# Antibody Fv design against Aeromonas nucleoside 2-deoxyribosyltransferase

Target: MKKVFIVVPFNQLVDTQLPRYLVRELLLKREGSLVLNPAVLPLGLEESEYAKICMALLSIAQEVHFLPGWESDRVSRALHAMAQTGEQVIHLDGLVSVSASHVERGCYEQES

Starting Fv (heavy chain H: and light chain L:, each numbered sequentially): VH: EVQLVESGGGLVQPGGSLRLSCAASEFTVSDHVMSWVRQAPGKGLEWVSVIFTSEVTEYADSVKGRFTISRDSSKNTLYLQMNSLRAEDTAVYYCARSLFPYLLEYWGQGTLVTVSS VL: DIQMTQPPSPLFASVGDRVTITCRASQSIYEGVAWYQQKPGKAPKLLIYKAKKLQSGVPSRFSGSGSETEFTLTISSLQPDDFATYYCQQNLIDPITFGQGTKVEIK

The predicted pose of the binder on its target:
Amino acid sequence: MKKVFIVVPFNQLVDTQLPRYLVRELLLKREGSLVLNPAVLPLGLEESEYAKICMALLSIAQEVHFLPGWESDRVSRALHAMAQTGEQVIHLDGLVSVSASHVERGCYEQES
Amino acid sequence: EVQLVESGGGLVQPGGSLRLSCAASEFTVSDHVMSWVRQAPGKGLEWVSVIFTSEVTEYADSVKGRFTISRDSSKNTLYLQMNSLRAEDTAVYYCARSLFPYLLEYWGQGTLVTVSS
Amino acid sequence: DIQMTQPPSPLFASVGDRVTITCRASQSIYEGVAWYQQKPGKAPKLLIYKAKKLQSGVPSRFSGSGSETEFTLTISSLQPDDFATYYCQQNLIDPITFGQGTKVEIK
């Protein structure tokens, strides 16, 4: 069963945007994935505590999903940076997925 | 090959303004995360600002509210608008392209900004 | 903010020496460290990322190690071209920060 981590920006845990992440989880579960969704964590965590938990979820995931708006949150940006040089498959909605294991000198130049 | 060329540096009085430019070649600026990093004479490196592909921006606390990072896709150019300049802003300013947010893979040669009476 | 601390400069060495430069982070940054080389009048050049991965085109005498808070850059046999200033950088979370630099000078 494929483990998929959904990145939920810290600033969206108490926001009207939260349903987007619950819908993504549902869709992934219907495809047979084991979904690691930090949206189920208790409210009131500090940003550093949330980051620790999310780094652990990333470390066990095989695939990581970023939804639009992730770049506005510094924890989500740190998770992206870690994933870029890791072995996880990175999914960015509406963009070609690129991992550091496939990035060589000039790779971005070829896609531009 | 990838090239970054900074310009717009010079001598300015305290309280003045400058706009730095970074012309890029062999890649599209708006497709990449771009940063400004500065180095005061004889000192170490200090990150100044970043712009992400989504247009999200971040700034070092020392420049927040005074500096604005932007880009112009039609000119393939990154900008740093610097207002309310202070003597401590005196530095060589580098633009850089990231492979991912903060891994500064390609650097320009820098442009000197001197803030002095 | 995460402070990056490097030992006092300069570090004196001779060609052929094994040179080790250390860097300490004020809190855990996992492997979120890069190393840059800078020569006078030049822009920095990326050497190592994710604590231990060698950037393309960098000689294999350069290596990196460490995790969490303690990191090292090692030059296994110093060459004349390696006399320069070396900066560590935490590149995990903004604001990104650099160490103050370690200058490797000829003995």

All structures and outcomes here were computed, and no binding was measured.

## Candidate 1: L:Y49L/L:P95E

Framework residue L:Tyr49 rested against target Thr85, and L:Pro95 in CDR-L3 grazed target Arg74. The predicted outcome for target engagement was a large loss. No reliable pose emerged, leaving neither mutation individually accountable, and the starting design remained the running best.

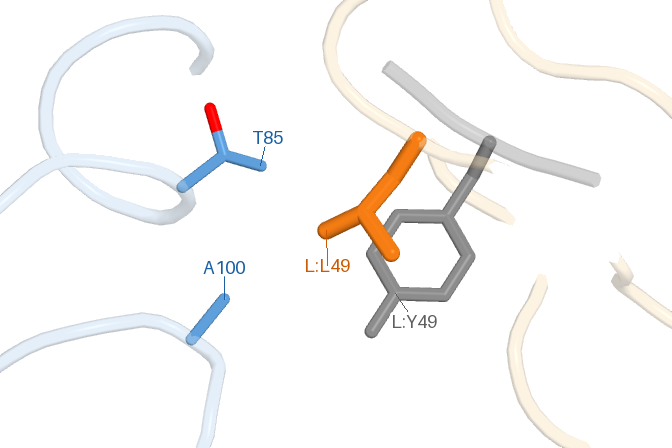
L:Y49L near target Thr85 and Ala100, with the old side chain gray, the new one orange and target residues blue. Dashes in these pictures mark polar contacts in a single prediction; a bond that most other predictions lack is treated as absent in the text.

## Candidate 2: H:F52W/H:T53L/H:F100W/L:Y49W

H:Phe52 lay against target Glu71 and Arg77, H:Thr53 brushed Glu71, H:Phe100 covered Gln84 and Thr85, and L:Tyr49 met Thr85. The mutant was expected to bind much less tightly. It could not be placed with confidence, perhaps because the larger side chains crowded the interface.

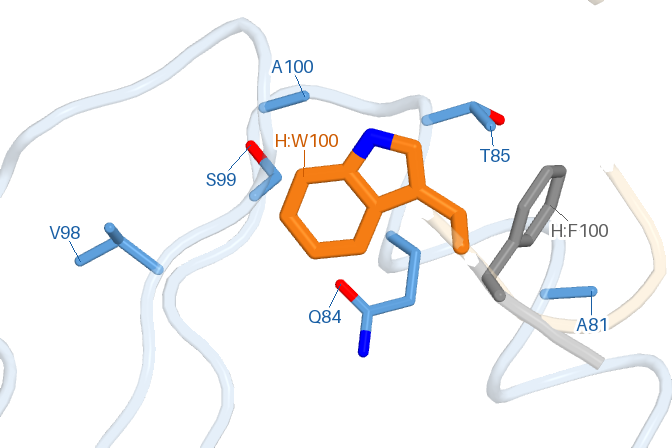
H:F100W near target Ala81, Gln84 and Thr85.

## Candidate 3: H:L99V/H:P101R

In CDR-H3, H:Leu99 skimmed target Gln84, and H:Pro101 skimmed Arg77 and His80. The pair was likely a major setback. Its pose was uncertain; a positive charge near target Arg77 may have been unfavorable, though H:P101R was not tested alone.

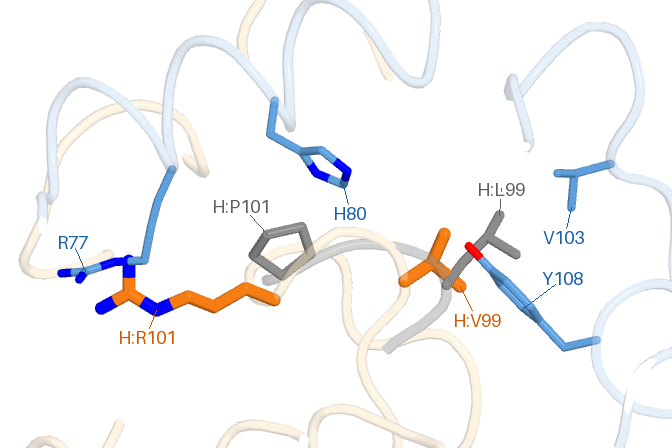
H:L99V/H:P101R overlaid on the earlier pose, near target Arg77, His80 and Tyr108.

## Candidate 4: L:N91D

L:Asn91 in CDR-L3 made slight contact with target Ala81. The mutation produced essentially unaltered predicted binding and was not kept. L:Asp91 had no lasting contact. In a shifted pose, H:Tyr102 gained a hydrogen bond to Arg77 while L:Lys50 and L:Lys53 lost theirs to the Thr85 backbone, changes that may have offset each other.

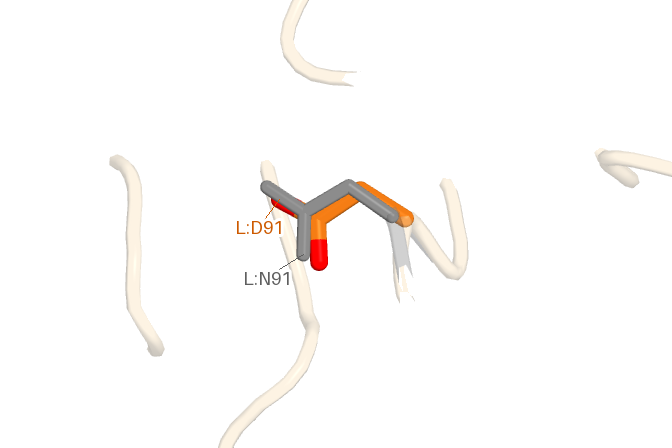
L:N91D, with no target residue close enough to draw.

## Candidate 5: H:T53V/H:F100Y/H:P101L/L:E31K

H:Thr53 grazed target Glu71, H:Phe100 covered Gln84 and Thr85, H:Pro101 brushed Arg77 and His80, and L:Glu31 had no persistent contact. The computed effect on binding was positive, making this the running best.

The pose shifted, and H:Leu101 nestled among target Trp70, Arg77, His80, Ala81 and Tyr108. H:Tyr100 kept Gln84, L:Lys31 reached Thr85, and H:Val53 still only grazed Glu71. L:Lys50 moved its hydrogen bonding from Thr85 to the Gln84 backbone, and L:Tyr49 left Thr85. Leucine filling a largely aromatic hollow was a plausible contributor, but the mutations were not separated.

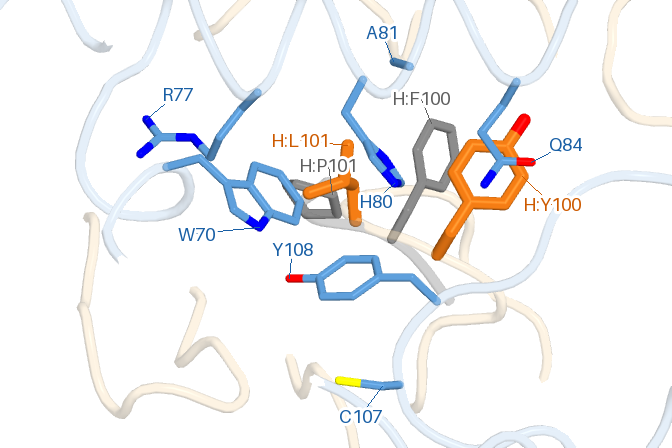
H:F100Y/H:P101L near target Trp70, Arg77, His80, Gln84 and Tyr108.

## Candidate 6: H:L99S/H:Y100I

H:Leu99 now leaned on target Arg105, and H:Tyr100 on Gln84. Predicted binding was worse than that of the running best. H:Ile100 retained Gln84, but H:Ser99 held no steady contact. The pose moved, and H:Leu101 exchanged Trp70, Arg77 and His80 for Thr85, suggesting that its neighbors had helped seat it.

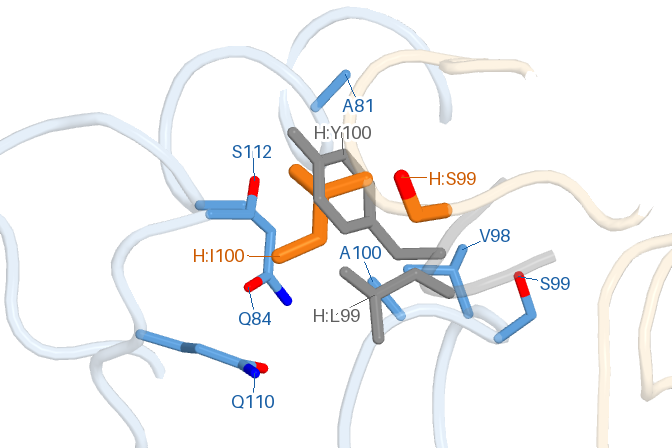
H:L99S/H:Y100I near target Ala81, Gln84 and Gln110.

## Candidate 7: H:S54G

H:Ser54 in CDR-H2 hydrogen-bonded to target Glu71 through both backbone and side chain. The modelled outcome was a severe loss of engagement. No dependable pose remained. Glycine removed the hydroxyl that paired with the carboxylate and may also have loosened the loop.

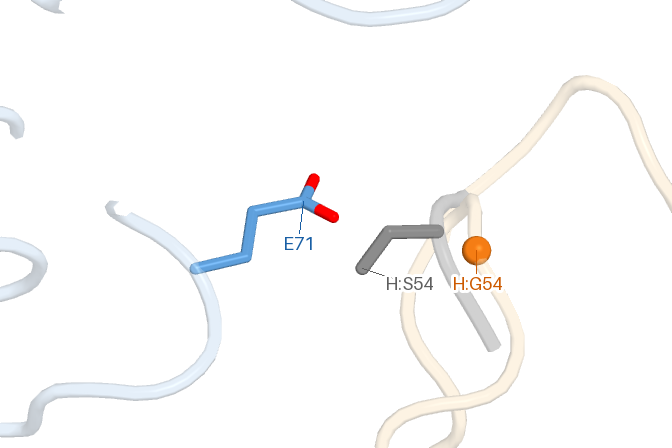
H:S54G overlaid on the earlier pose, beside target Glu71.

## Candidate 8: H:F52L

The H:Phe52 ring in CDR-H2 lay against target Glu71 and Arg77. With leucine there, the binder was expected to bind far less tightly. Its placement was unresolved, suggesting that these long side chains needed a flat ring to rest on and that hydrophobicity alone was insufficient.

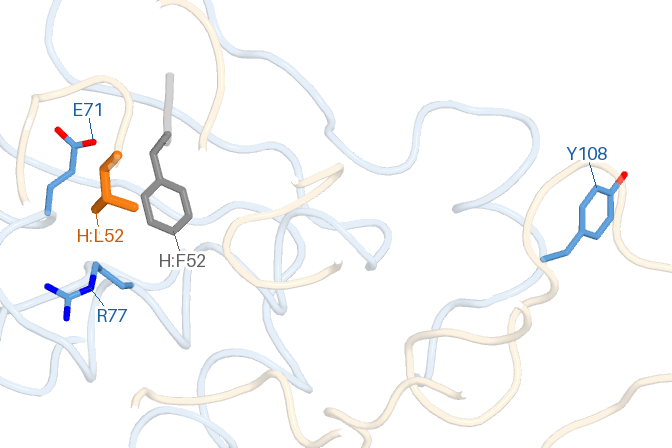
H:F52L near target Glu71, Arg77 and Tyr108.

## Candidate 9: H:E26Q/H:E58W/H:Y102D/L:K53Q

H:Glu58 formed a salt bridge with target Arg77, and L:Lys53 with Glu111. H:Tyr102 brushed Arg77, while H:Glu26 had no stable contact. The combination was likely a serious setback. It gave no trustworthy pose; lost charge pairing or the bulk of tryptophan could each have contributed.

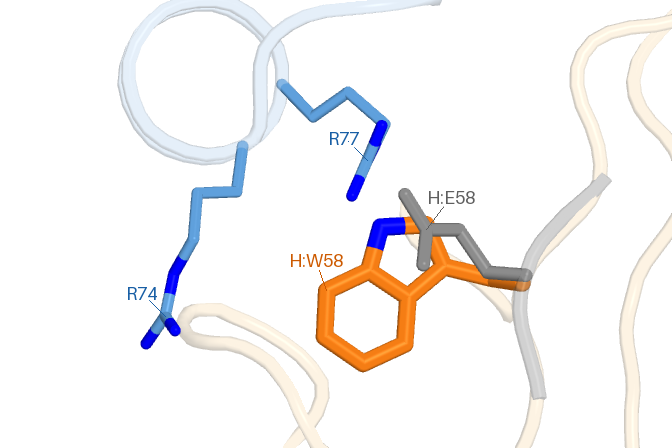
H:E58W overlaid on the earlier pose, near target Arg74 and Arg77.

## Candidate 10: L:I93V

L:Ile93 in CDR-L3 had no steady hold on the target at this stage. Shortening it produced tighter predicted binding and a new running best. L:Val93 was no more engaged, but the H:Val53 backbone gained a hydrogen bond to target Glu71. The contacts did not explain this effect on the other chain.

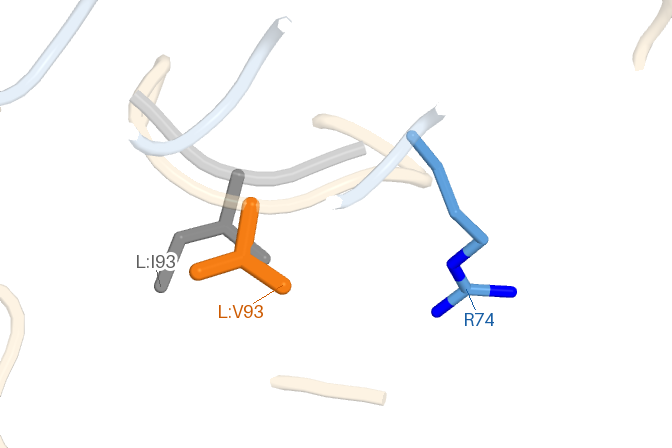
L:I93V near target Arg74.

## Candidate 11: L:K31Q/L:K50F

L:Lys31 touched target Thr85, while L:Lys50 lay along Gln84 and Thr85 and hydrogen-bonded to the Gln84 backbone. The predicted effect on binding was strongly negative. The complex could not be modelled reliably. Phenylalanine could not donate that hydrogen bond, a possible cause, though both positive charges disappeared together.

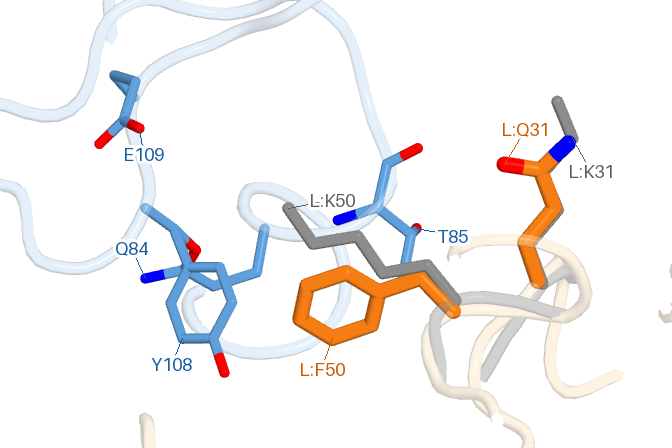
L:K31Q/L:K50F overlaid on the earlier pose, near target Gln84, Thr85 and Glu109.

## Candidate 12: H:V33Y/H:S98I/L:K31V/L:Y49N

H:Val33 grazed target Glu71 and L:Lys31 met Thr85; H:Ser98 and L:Tyr49 had no consistent contacts. Computed binding was far worse than that of the running best. No convincing pose was found, and the cause could not be isolated, although larger heavy-chain residues may have crowded the binding loops.

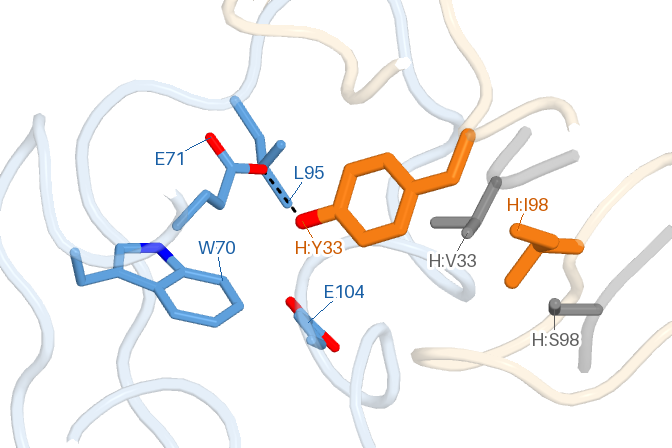
H:V33Y/H:S98I near target Trp70, Glu71 and Glu104.

## Candidate 13: L:Y30F/L:G32A

In CDR-L1, L:Tyr30 rested on target Met82, and L:Gly32 lightly touched Thr85. The predicted outcome was an improvement, and the pair joined the running best. L:Phe30 reached Met55 as well as Met82, L:Ala32 still only grazed Thr85, and L:Val93 settled against Arg74 and Ala78. A ring without a hydroxyl may have suited the nonpolar methionines, or alanine may have steadied the loop.

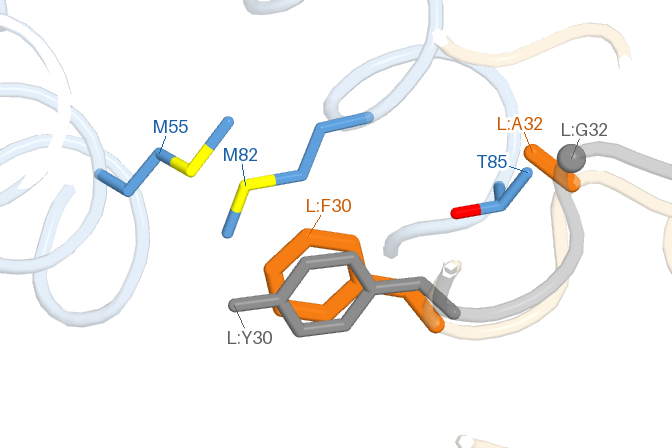
L:Y30F/L:G32A near target Met55, Met82 and Thr85.

## Candidate 14: H:L101Y

H:Leu101 sat among target Trp70, Arg77, His80, Ala81 and Tyr108. With tyrosine, the binder was expected to bind much less tightly. H:Tyr101 kept Trp70 and His80 and hydrogen-bonded to Glu71, but gave up Arg77, Ala81 and Tyr108; H:Val33 also lost Tyr108. The long, rigid ring apparently fitted the hollow poorly, and its hydrogen bond did not compensate.

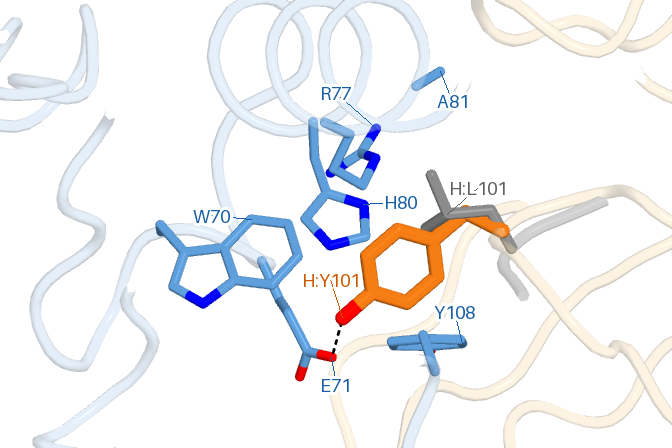
H:L101Y among target Trp70, Glu71, Arg77, His80, Ala81 and Tyr108.

## Candidate 15: H:E58N/L:V93I

H:Glu58 was salt-bridged to target Arg77, and L:Val93 lay against Arg74 and Ala78. The pair was likely a wash and was not adopted. H:Asn58 only brushed Arg77, L:Ile93 kept valine's contacts, and L:Tyr49 gained contact with Glu111. Either the salt bridge was dispensable or other changes offset its loss.

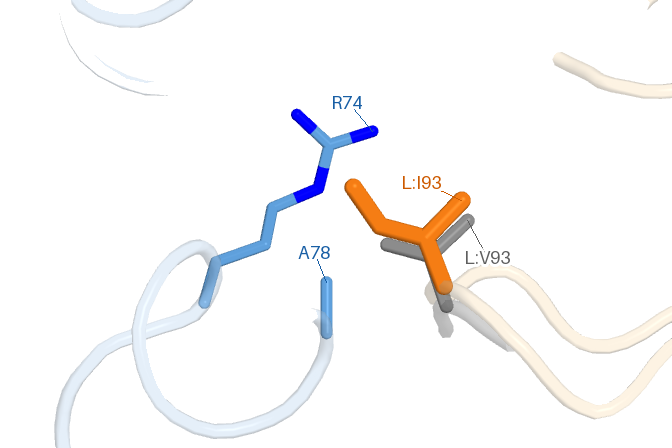
L:V93I near target Arg74 and Ala78.

## Candidate 16: H:E55G/L:V93I

H:Glu55 in CDR-H2 had no sustained contact, while L:Val93 met target Arg74 and Ala78. These mutations produced tighter predicted binding and were kept. H:Gly55 stayed clear of the target, L:Ile93 preserved valine's contacts, and H:Val53 lost contact with Tyr108. The contacts did not explain the gain. Removing a negative charge near target Glu71 may have helped, but H:E55G was never tested alone.

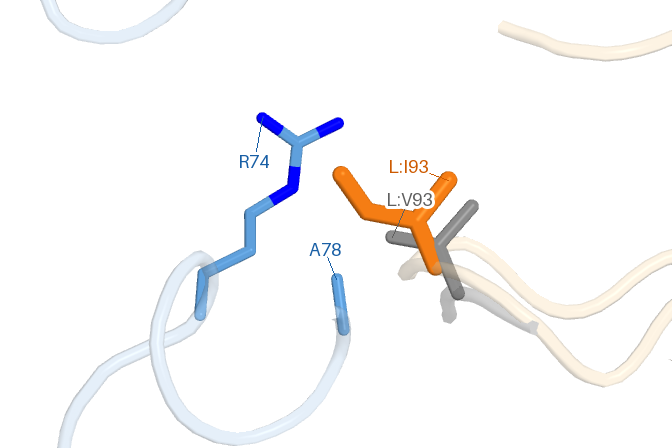
L:V93I beside target Arg74 and Ala78.

## What the predictions favor

Candidate 16 was the overall best, with a confidently modelled interface and far better predicted binding than the start. It carried H:T53V/H:E55G/H:F100Y/H:P101L/L:Y30F/L:E31K/L:G32A, with L:Ile93 restored.

Final Fv: VH: EVQLVESGGGLVQPGGSLRLSCAASEFTVSDHVMSWVRQAPGKGLEWVSVIFVSGVTEYADSVKGRFTISRDSSKNTLYLQMNSLRAEDTAVYYCARSLYLYLLEYWGQGTLVTVSS VL: DIQMTQPPSPLFASVGDRVTITCRASQSIFKAVAWYQQKPGKAPKLLIYKAKKLQSGVPSRFSGSGSETEFTLTISSLQPDDFATYYCQQNLIDPITFGQGTKVEIK

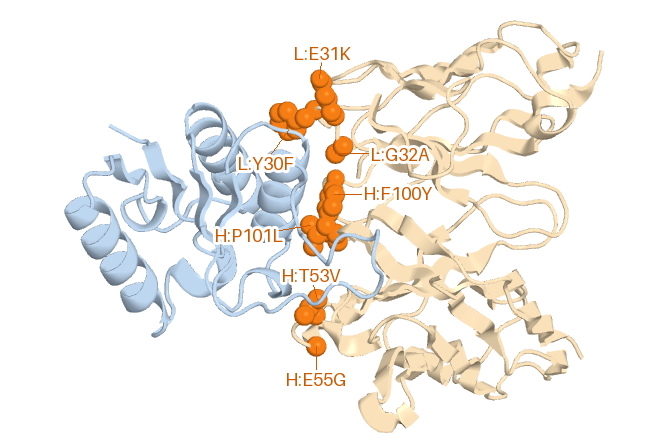
The final complex, with the target pale blue, the binder pale orange and side chains differing from the start as orange spheres.

The predictions favored a binder lying along the target's helical surface from Trp70 to Thr85 and reaching the loop around Tyr108. The clearest preferences, each tested by a single mutation, were the H:Phe52 ring against Glu71 and Arg77, the H:Ser54 hydroxyl for Glu71, and branched, nonpolar H:Leu101 in the hollow by Trp70, His80 and Tyr108.

Less directly, they favored H:Leu99 and H:Tyr100 beside that leucine, nonpolar L:Phe30 on Met55 and Met82, and lysines L:Lys31 and L:Lys50 by Gln84 and Thr85. Either valine or isoleucine served at L:93. Acidic L:Asp94 and H:Glu58 paired with target Arg77, though the former was never varied and the latter may have been replaceable.

The mutations to avoid were H:F52L, H:S54G and H:L101Y. Combinations that introduced tryptophan or removed the light-chain lysines also fared poorly in the predictions, without any single mutation being shown responsible.